Nanobody mutations against ribosomal RNA small subunit methyltransferase J

A lysine on one of the target's helices puts a positive charge into a site otherwise made largely of aspartates, histidines and leucines, spread over strands and a loop. The target is ribosomal RNA small subunit methyltransferase J from Gammaproteobacteria, and the binder is a 125-residue nanobody. Every structure and binding effect described here is computed, and none is measured.

Target sequence: MIKQFFIYKGESSSDLDRAKAAQLSESLNIDAIDNLELLTSEQAAFAFHDEKLLLHLYLDKSLTDLAFDFHDGEVGFRAARVSKSNEVVAKAIGCKPNYRPVVLDATAGMGRDSLIMAALGCNVIMNERNFAIYQLLKDALSHYKQSKDYRALPGSLDLNEADSIKAVLENESFEVIYLDPMFPERKKSALVKKEMRLFKQLAGEDNDADRLFNWAMSQPVKRVVVKRPKGAPILGSSKPSHEIKAKKFRYDVYLVG

Starting nanobody: EVQLVESGGGLVEAGGSLRLSCVASGLTFKRYNMAWFRQVPGQEREFVSHINKFGTTTYYADSVKGRFTISRDNAKNAMYLQMNELKPDDTAVYYCAANRSAIGLLIEPEEADFWGQGTQVTVSS

Co-folded model of the target and the binder:
């Protein structure tokens, strides 16, 4: 697991990137380094390139980088093509022609599903508890909010640095809690498996899935929606009210309000 | 339509050099990680080298490290592979590959979203 973070200030390409790095170093109280070869397998370094935040860290023995971007083609393409009548997630979260719930995405990660729900017209609040994932997501969301694509978005996206399990939601703050707990899956692509391994290095093992589910079921919301691999067992001991199947996954829907 | 077109292959004597190019069209090149793979008939595609979408991180297979240099020019939508000190074992069809991922890594064939048609490199002894 990553235990220490630095800011890389070595061969930054622009004065603006250096200034952003210096500002981040000071605001987060993180020391700078000028040589990525000094990183260990338990260390990572933030850097700016073309004003975008990225994180340098090891995957196995290879130094790699992680950067989030809501404009990445697949995410942007899916958001542009989503329609209310054709989207399985819209059914799962309870969208109707004149109703768009307020959704808490309790484990935001890269924000991919949150973007889809916002494209359907929902106001989505994302929680992310991991320091590094939050910083990357915050940077990506900041850039996205300045774009024409965001201005055209029928819903909204907002982000909290928060551990959902520790939260106590106020009545009527959210109508839906959306859960996508990280699971080992044999059918995931090689790249998705590498993403999960990097997320485990940043956040540790995800032993909280049942606790997260029990927390969600205890909150004052109308539904809890759990994204599950196709064929995977349900979370916890409670049977869902119903399920909605997709090609590679399903949504288990729990009507609680 | 996305197209990746390799060029620069050919016949070269051992110890010689070649420069491969890959020109991309139909995609926003600066958002893609790029890589070179190679394949000998009857074998699986083998990783050669990768460069992330920012051009800030490169990675090389051990068999080519120190001899090959990957680079990219986002203004020209192009990636390059400078191959020096070529050996008969470098003989293969070289493929350009691209993916779009939060991870700045393209080292497995299954990670590629797009492939070129390949260019033949033959190194004579």
């Amino acid at each position: 697991m990553i235990k220490q973070f630095f800011i890389y200030k070595g061969e930054s390409s622009s004065d603006l990137d250096r200034a952003k790095a210096a500002q981040l170093s000071e605001s987060l109280n993180i020391d700078a380094i000028d040589n990525l070869e000094l990183l260990t397998s338990e260390q990572a370094a933030f850097a700016f390139h073309d004003e975008k935040l990225l994180l340098h860290l090891y995957l196995d023995k290879s130094l790699t980088d992680l950067a989030f971007d809501f404009h990445d083609g697949e995410v942007g393409f899916r958001a542009a093509r989503v329609s209310k009548s054709n989207e399985v997630v819209a059914k799962a979260i309870g969208c109707k022609p004149n109703y768009r719930p307020v959704v808490l995405d309790a484990t935001a990660g890269m924000g991919r599903d949150s973007l889809i729900m916002a494209a359907l017209g929902c106001n989505v609040i994302m929680n992310e508890r991991n320091f590094a994932i939050y910083q990357l997501l915050k940077d990506a969301l900041s850039h996205y909010k300045q774009s024409k694509d965001y201005r055209a978005l029928p819903g909204s996206l907002d982000l909290n640095e928060a551990d959902s399990i520790k939260a106590v939601l106020e009545n009527e703050s959210f109508e839906v809690i959306y859960l996508d707990p990280m699971f080992p899956e044999r059918k995931k692509s090689a790249l998705v498996k590498k993403e999960m391994r990097l997320f485990k290095q940043l956040a540790g093992e995800d032993n909280d899935a049942d606790r997260l589910f029990n927390w969600a079921m205890s909150q004052p919301v109308k539904r809890v929606v759990v994204k599950r691999p196709k064929g995977a067992p349900i979370l916890g001991s409670s049977k869902p009210s119903h399920e909605i199947k997709a090609k590679k996954f399903r949504y288990d829907v729990y009507l609680v309000g | 339509e996305v197209q990746l077109v390799e060029s620069g292959g050919g016949l070269v004597e051992a110890g010689g050099s070649l420069r491969l190019s890959c020109v991309a069209s139909g995609l926003t090149f600066k958002r893609y990680n790029m890589a070179w793979f190679r394949q000998v008939p009857g074998q699986e595609r083998e990783f050669v080298s990768h460069i992330n979408k920012f051009g800030t991180t490169t990675y090389y297979a051990d068999s080519v490290k120190g001899r090959f240099t990957i680079s990219r020019d986002n203004a020209k939508n192009a990636m390059y592979l400078q191959m020096n000190e070529l050996k008969p074992d470098d003989t293969a069809v070289y493929y350009c590959a691209a993916n779009r991922s939060a991870i700045g890594l393209l080292i497995e064939p299954e990670e590629a979203d797009f492939w070129g048609q390949g260019t033949q490199v033959t190194v004579s002894s």

Numbering runs sequentially along each chain, without an antibody scheme. At the start, the binder's CDR3 meets that lysine, K194, through a salt bridge from E111, while I103 rests against the target's L191, K194, E195 and L198. The backbones of binder A102 and G104 hydrogen bond to the target's T64, D65 and A67. Binder R31 and R100 reach the target loop around H71 and D72, and CDR2 lies along the target's strands. Each trial is made on the best design so far and compared with it.

Trial 1 examines binding for the F54Y/R100T/E108L variant, and the predicted result is a large loss relative to the starting design. The model cannot place the variant reliably, so only the old contacts are available. F54 in CDR2 lies against the target's H49, L54 and A67, and tyrosine adds a hydroxyl to that ring. R100 in CDR3 forms a salt bridge with target D72 and a hydrogen bond to the H71 backbone, which short, neutral threonine is unlikely to replace. E108 only grazes target K194. Losing the arginine is a plausible cause, but the mutations are not separated, and none is kept.

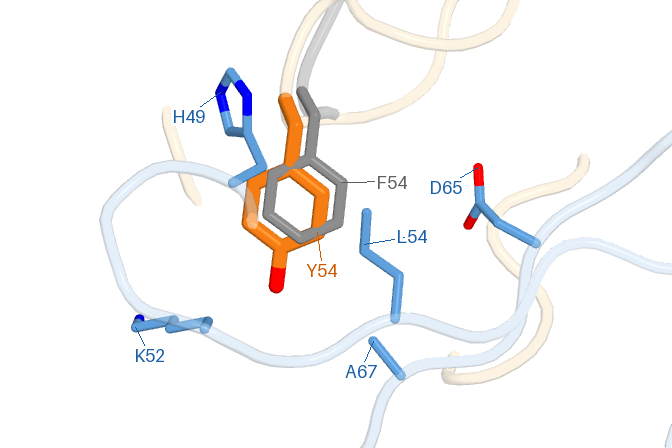
Binder F54Y near target H49, L54 and A67, with the old side chain in gray, the new one in orange and target residues in blue. In every panel, a dashed line is a polar contact in that particular model; the text goes by what most predictions agree on, which may be fewer bonds.

Trial 2 is N52S/A102P, and honestly, the mutant looks like a wash in the prediction. In CDR2, serine keeps the hydrogen bond that N52 makes to target D65 but covers less of it, while binder F54 and T56 pick up contacts with that aspartate. In CDR3, proline retains the alanine's backbone hydrogen bond with target A67 and its contact with M110. Proline has no amide hydrogen, so the binder presumably supplies the carbonyl to that bond. The starting design stays.

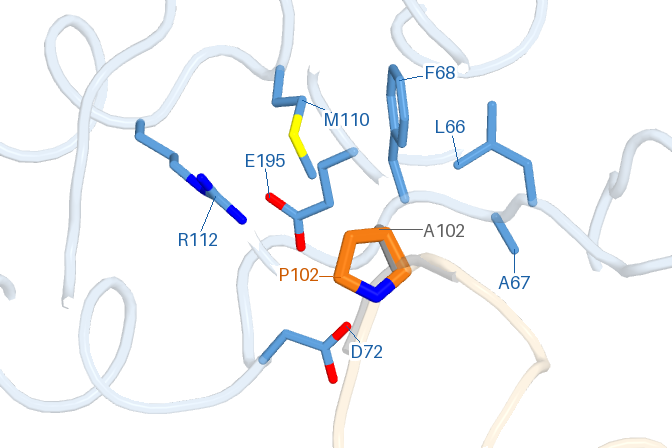
Binder A102P, with target A67, F68 and M110 among the residues around it.

Trial 3 makes F54T/T57A/L105N, and the modelled interaction with the target is weakened. Threonine at 54 still touches target H49, but the backbone hydrogen bond is gone, as is the ring's contact with L54 and A67. Alanine at 57 trims an already faint CDR2 contact. N105 in CDR3 adds hydrogen bonds to target T64 and K194, where leucine made only light contact, and binder Y59 gains bonds to the target backbone. These additions may not repay the lost nonpolar packing, though F54T is not tested alone. The mutations are dropped.

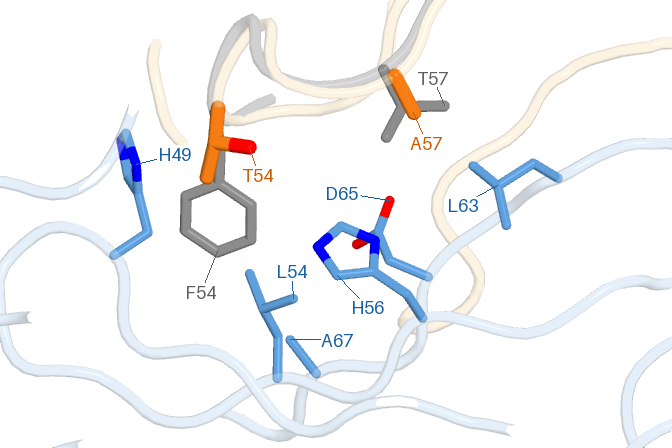
Binder F54T and T57A beside target H49, L54, H56, L63 and A67.

Trial 4 brings N52Y/G104K, and predicted binding weakens sharply. No dependable complex emerges. Before the change, N52 hydrogen bonds to target D65, and G104 brings the CDR3 backbone close enough to bond with T64 and D65. Both replacements add considerable bulk at the same stretch of strand, so crowding is a reasonable guess, from either or both. Neither is kept.

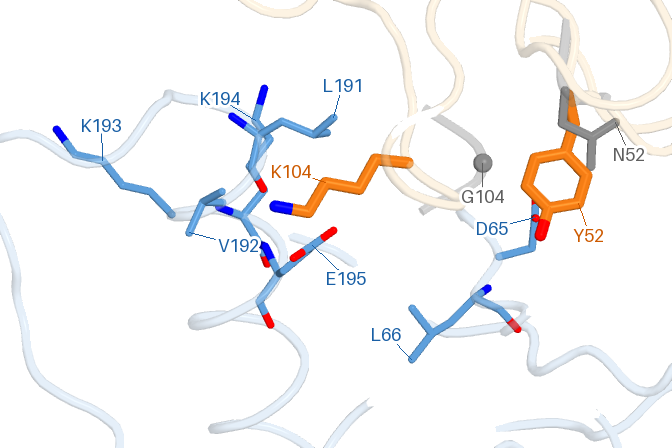
Binder G104K and N52Y near target D65, L66 and K194, with the variant laid onto the earlier design's pose.

Trial 5 is I103D, which per the model probably lowers affinity for the target a great deal. The isoleucine sits in CDR3 against the target's L191, L198, K194 and E195, and without it the binder finds no convincing position. Leucines and the carbon stems of long charged residues suit a nonpolar partner. Aspartate likely fills that space poorly and brings a negative charge close to E195, a cost the neighboring lysine does not appear to offset. I103 stays.

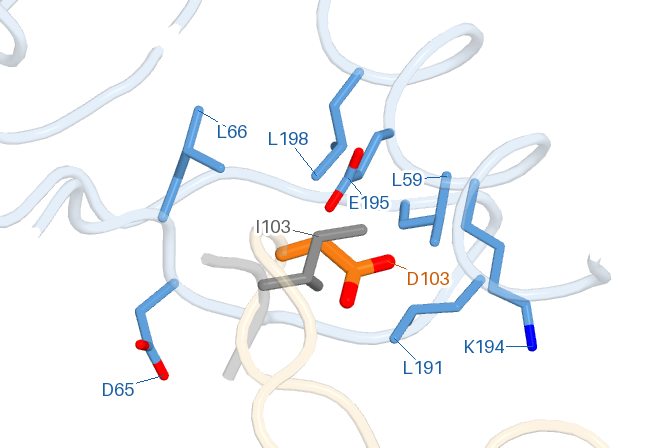
Binder I103D among target L191, K194, E195 and L198, with the variant superimposed on the earlier design's pose.

In trial 6 the binder undergoes R31K/N52D/L106M, and its complex with the target is expected to form more readily. In CDR1, R31 touches target H71 and bonds to its backbone, whereas K31 forms salt bridges with D69 and D72, although it also comes near the target's positive K52. Binder D52 stays against target D65 but trades a hydrogen bond for a like-charge pairing, which is hard to read as helpful. M106 in CDR3 brushes target K194, where leucine had no lasting contact. Binder T57 now hydrogen bonds to D65, and L105 engages target S62 and T64. The salt bridges and new strand contacts may outweigh the repulsions, but no single mutation can be credited. All three enter the best design so far.

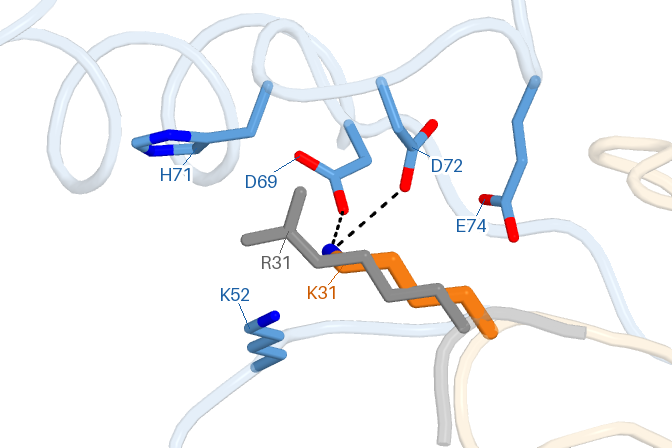
Binder R31K with target K52, D69, H71 and D72.

Trial 7 examines target binding for T57N, and the computed result is a large loss against the best design so far. T57 in CDR2 supplies a hydrogen bond to target D65, and the variant has no trustworthy docked structure. Asparagine can also donate hydrogen bonds, so polarity alone seems insufficient. The reach and branched shape of threonine may be what fits against this strand. T57 is retained.

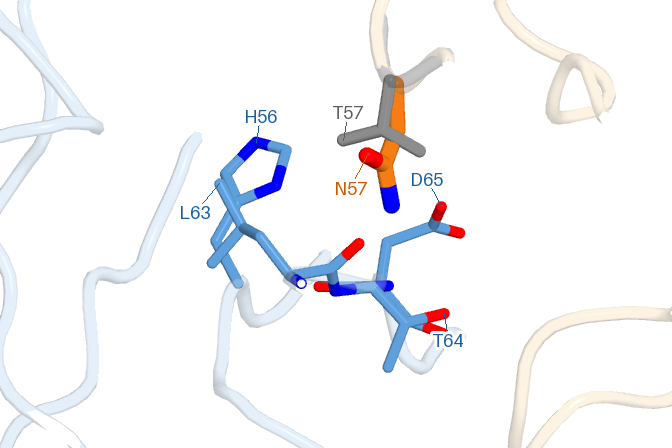
Binder T57N by target H56, L63, T64 and D65, with the variant placed on the earlier design's pose.

Trial 8 is I107N, and in the model this mutant looks like an improvement. The isoleucine in CDR3 only skims target K194, while asparagine hydrogen bonds to it. An amide oxygen is a natural acceptor for a lysine, and this is the only mutation, so the new bond is a likely source of the gain. N107 is carried forward.

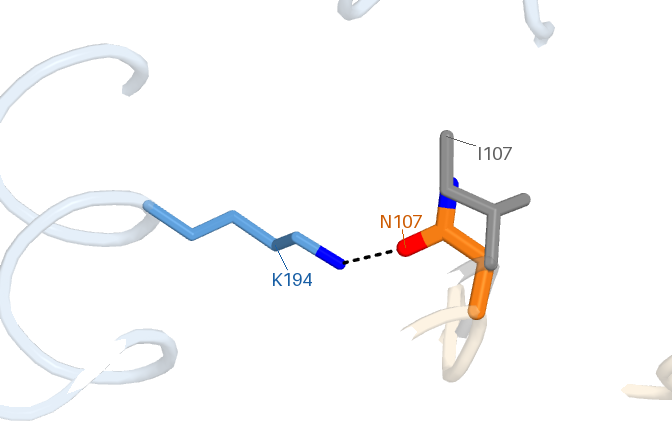
Binder I107N and target K194.

Trial 9 makes T28N, and the predicted interaction with the target is preserved. Neither threonine nor asparagine at this CDR1 position holds a persistent contact with the target, which fits a neutral exchange between small polar residues. The best design so far keeps T28.

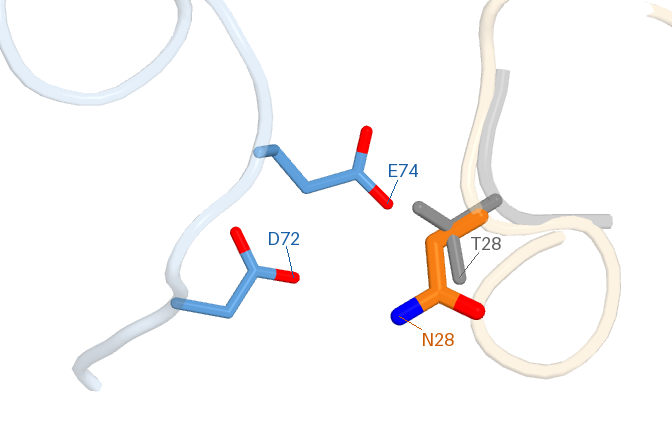
Binder T28N, shown with target D72 and E74.

Trial 10 brings Y59S/S101K, and computed binding improves. Y59 in CDR2 leans on target S62, which the smaller serine only just reaches. S101 in CDR3 grazes target L191, whereas lysine makes no sustained contact, and binder E111 also loses touch with L191. The interface gets sparser, so the contacts do not explain the gain. Both mutations join the best design so far.

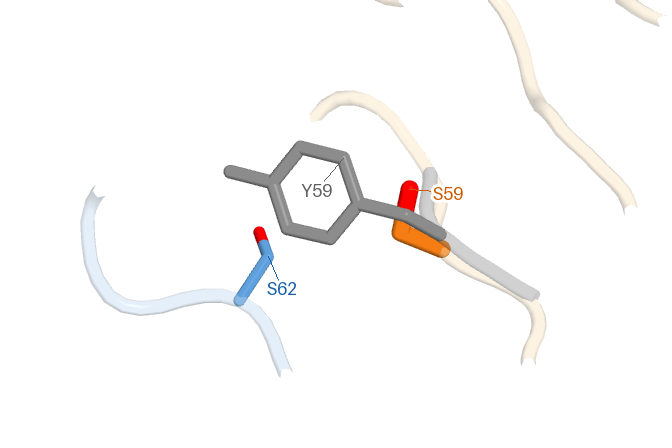
Binder Y59S and target S62.

Trial 11 is E111K, which per the model probably lowers affinity steeply. E111 in CDR3 lies against target K194 and forms a salt bridge with it, and the variant yields no reliable arrangement. Reversing the charge would turn that attraction into repulsion, a straightforward reading of the loss. E111 stays.

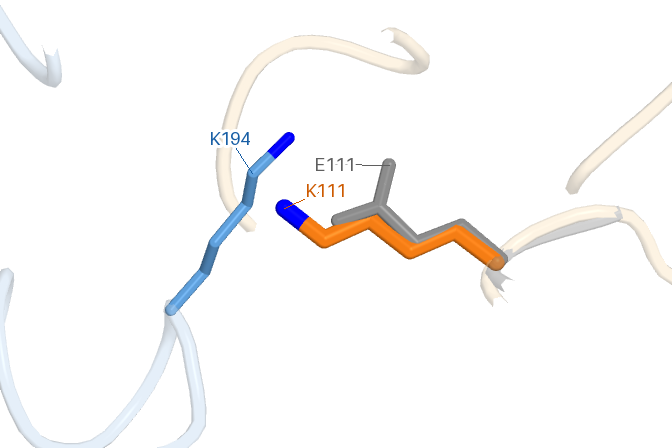
Binder E111K and target K194, with the variant laid onto the earlier design's pose.

In trial 12 the binder undergoes A102M/I103S, and its complex is predicted to form far less readily. M102 keeps the backbone bond with target A67 and adds contacts with M110, R112 and E195. S103 hydrogen bonds to target T64 and still touches E195, but gives up the isoleucine's contact with K194 and L198. Binder R100 also loses its bond to the H71 backbone. As with I103D, a small polar residue replaces a nonpolar one, which suggests that packing on the helix matters more than the added contacts. The methionine could share the blame, and both mutations are discarded.

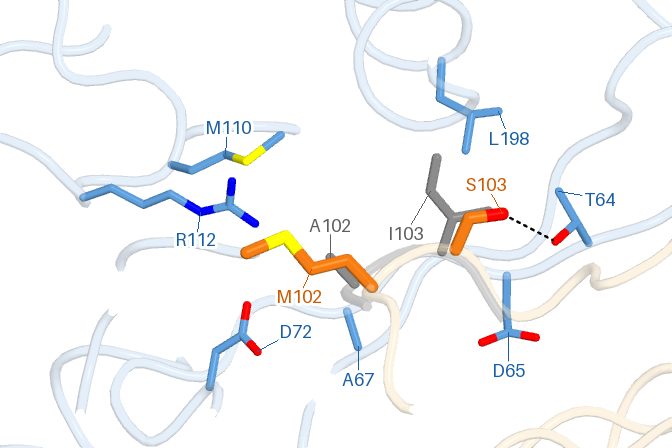
Binder A102M and I103S among target T64, A67, M110, R112 and L198.

Trial 13 examines T57K/L105F/N107F, and the modelled result is a large loss in binding relative to the best design so far. The model settles on no credible complex. Going in, T57 rests on target L63 and T64 and bonds to D65, the L105 backbone bonds to T64 and K194, and N107 bonds to K194. Lysine at 57 could in principle pair with D65 but may be too long, phenylalanine at 105 adds bulk, and phenylalanine at 107 cannot replace the amide's hydrogen bond. Their shares are unknown, and none is kept.

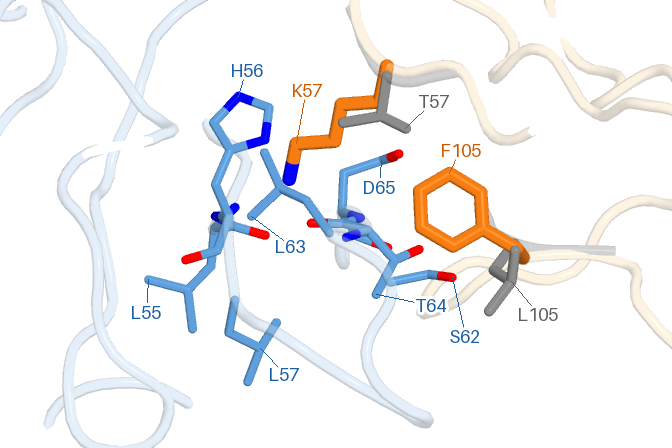
Binder T57K and L105F along target S62, L63, T64 and D65, with the variant superimposed on the earlier design's pose.

Trial 14 is L105Y, and the mutant looks like a step backward in the prediction. Tyrosine retains the leucine's backbone bonds to target T64 and K194 and adds contact with S62. Farther along the interface, binder R100 loses its bond to the H71 backbone. The ring may shift how CDR3 sits, though the local contacts alone give no reason for the decline. L105 remains.

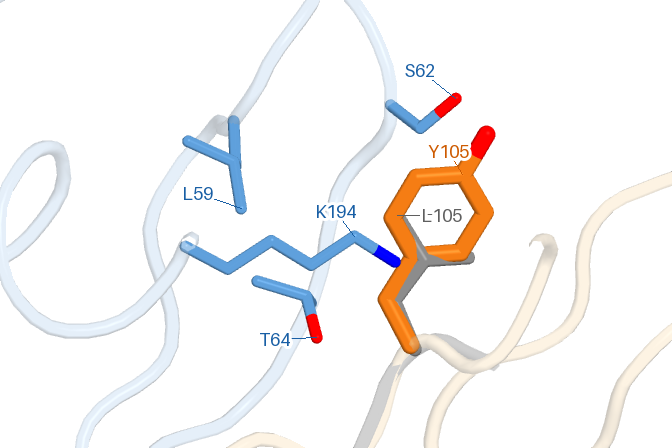
Binder L105Y near target L59, S62, T64 and K194.

Trial 15 makes T56E/A102D/M106Q, and the computed interaction with the target is greatly weakened. The variant cannot be positioned with any certainty. Beforehand, T56 in CDR2 lightly touches target H49, H56 and D65, A102 bonds through its backbone to A67, and M106 has no regular contact. The mutations bring two more negative charges toward a surface carrying D65, D69 and D72, so repulsion is plausible, though untested for either position alone. All three are dropped.

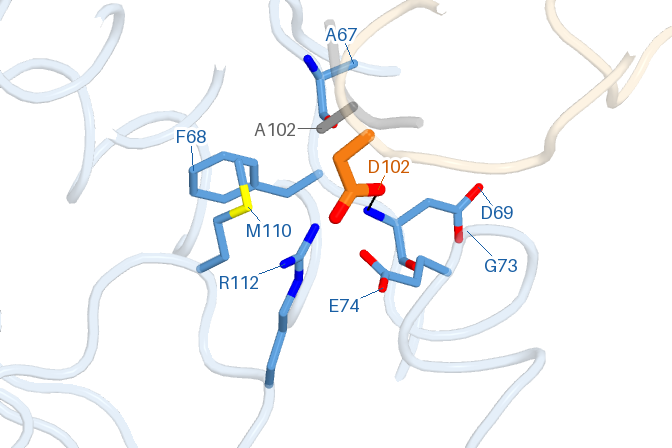
Binder A102D with target A67, F68, D69, M110 and R112.

Trial 16 brings K101S, and predicted binding holds steady. Restoring the serine gives both it and binder E111 contact with target L191, which the lysine version lacks, while R100 loses some packing against D72. Since this reversal costs nothing evident, the gain in trial 10 probably owes more to Y59S, for reasons the contacts leave open. K101 stays.

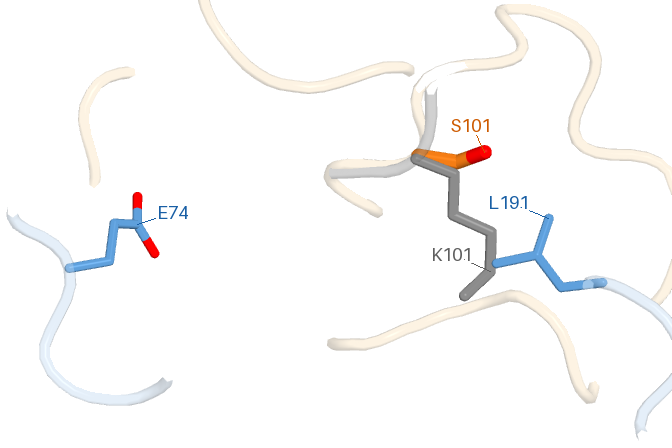
Binder K101S with target E74 and L191.

The overall best is the design from trial 10, which carries R31K/N52D/Y59S/S101K/L106M/I107N. It is predicted to bind far better than the start, and its interface is modelled with confidence.

Final nanobody: EVQLVESGGGLVEAGGSLRLSCVASGLTFKKYNMAWFRQVPGQEREFVSHIDKFGTTTSYADSVKGRFTISRDNAKNAMYLQMNELKPDDTAVYYCAANRKAIGLMNEPEEADFWGQGTQVTVSS

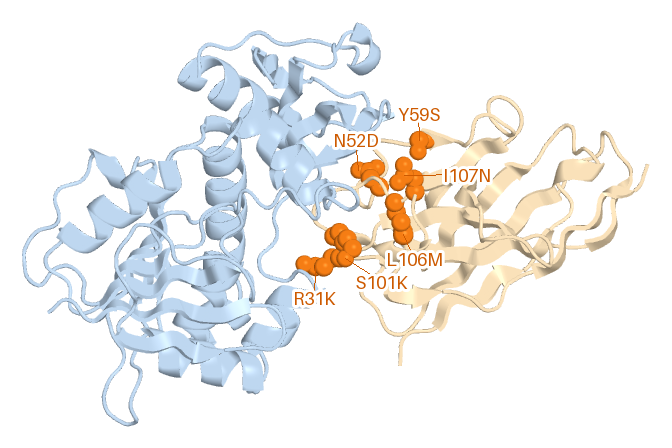
The whole final complex, with the target in pale blue, the binder in pale orange and side chains that differ from the start as orange spheres.

The predictions favor a binder that meets the target's helix with both nonpolar and polar chemistry: isoleucine at 103 against K194, E195 and L198, glutamate at 111 to pair with K194, and asparagine at 107 to hydrogen bond to it. Along the target's strand, they favor threonine at 57 for D65 and a close CDR3 backbone running through A102, G104 and L105. With less direct evidence, they support phenylalanine at 54 over target H49, L54 and A67, and positive residues at 31 and 100 facing D69 and D72. Serine appears preferable to tyrosine at binder position 59, while 28 and 101 tolerate the swaps tried. Binder D52 is carried along with no sign that its own charge helps.

The predictions argue most clearly against aspartate at 103, lysine at 111, asparagine at 57 and tyrosine at 105. Bulk at 52 or 104 and acids at 56 or 102 are also suspect, though seen only in combination. Extra contacts alone do not reliably raise predicted affinity on this target, especially when existing nonpolar packing is given up in exchange.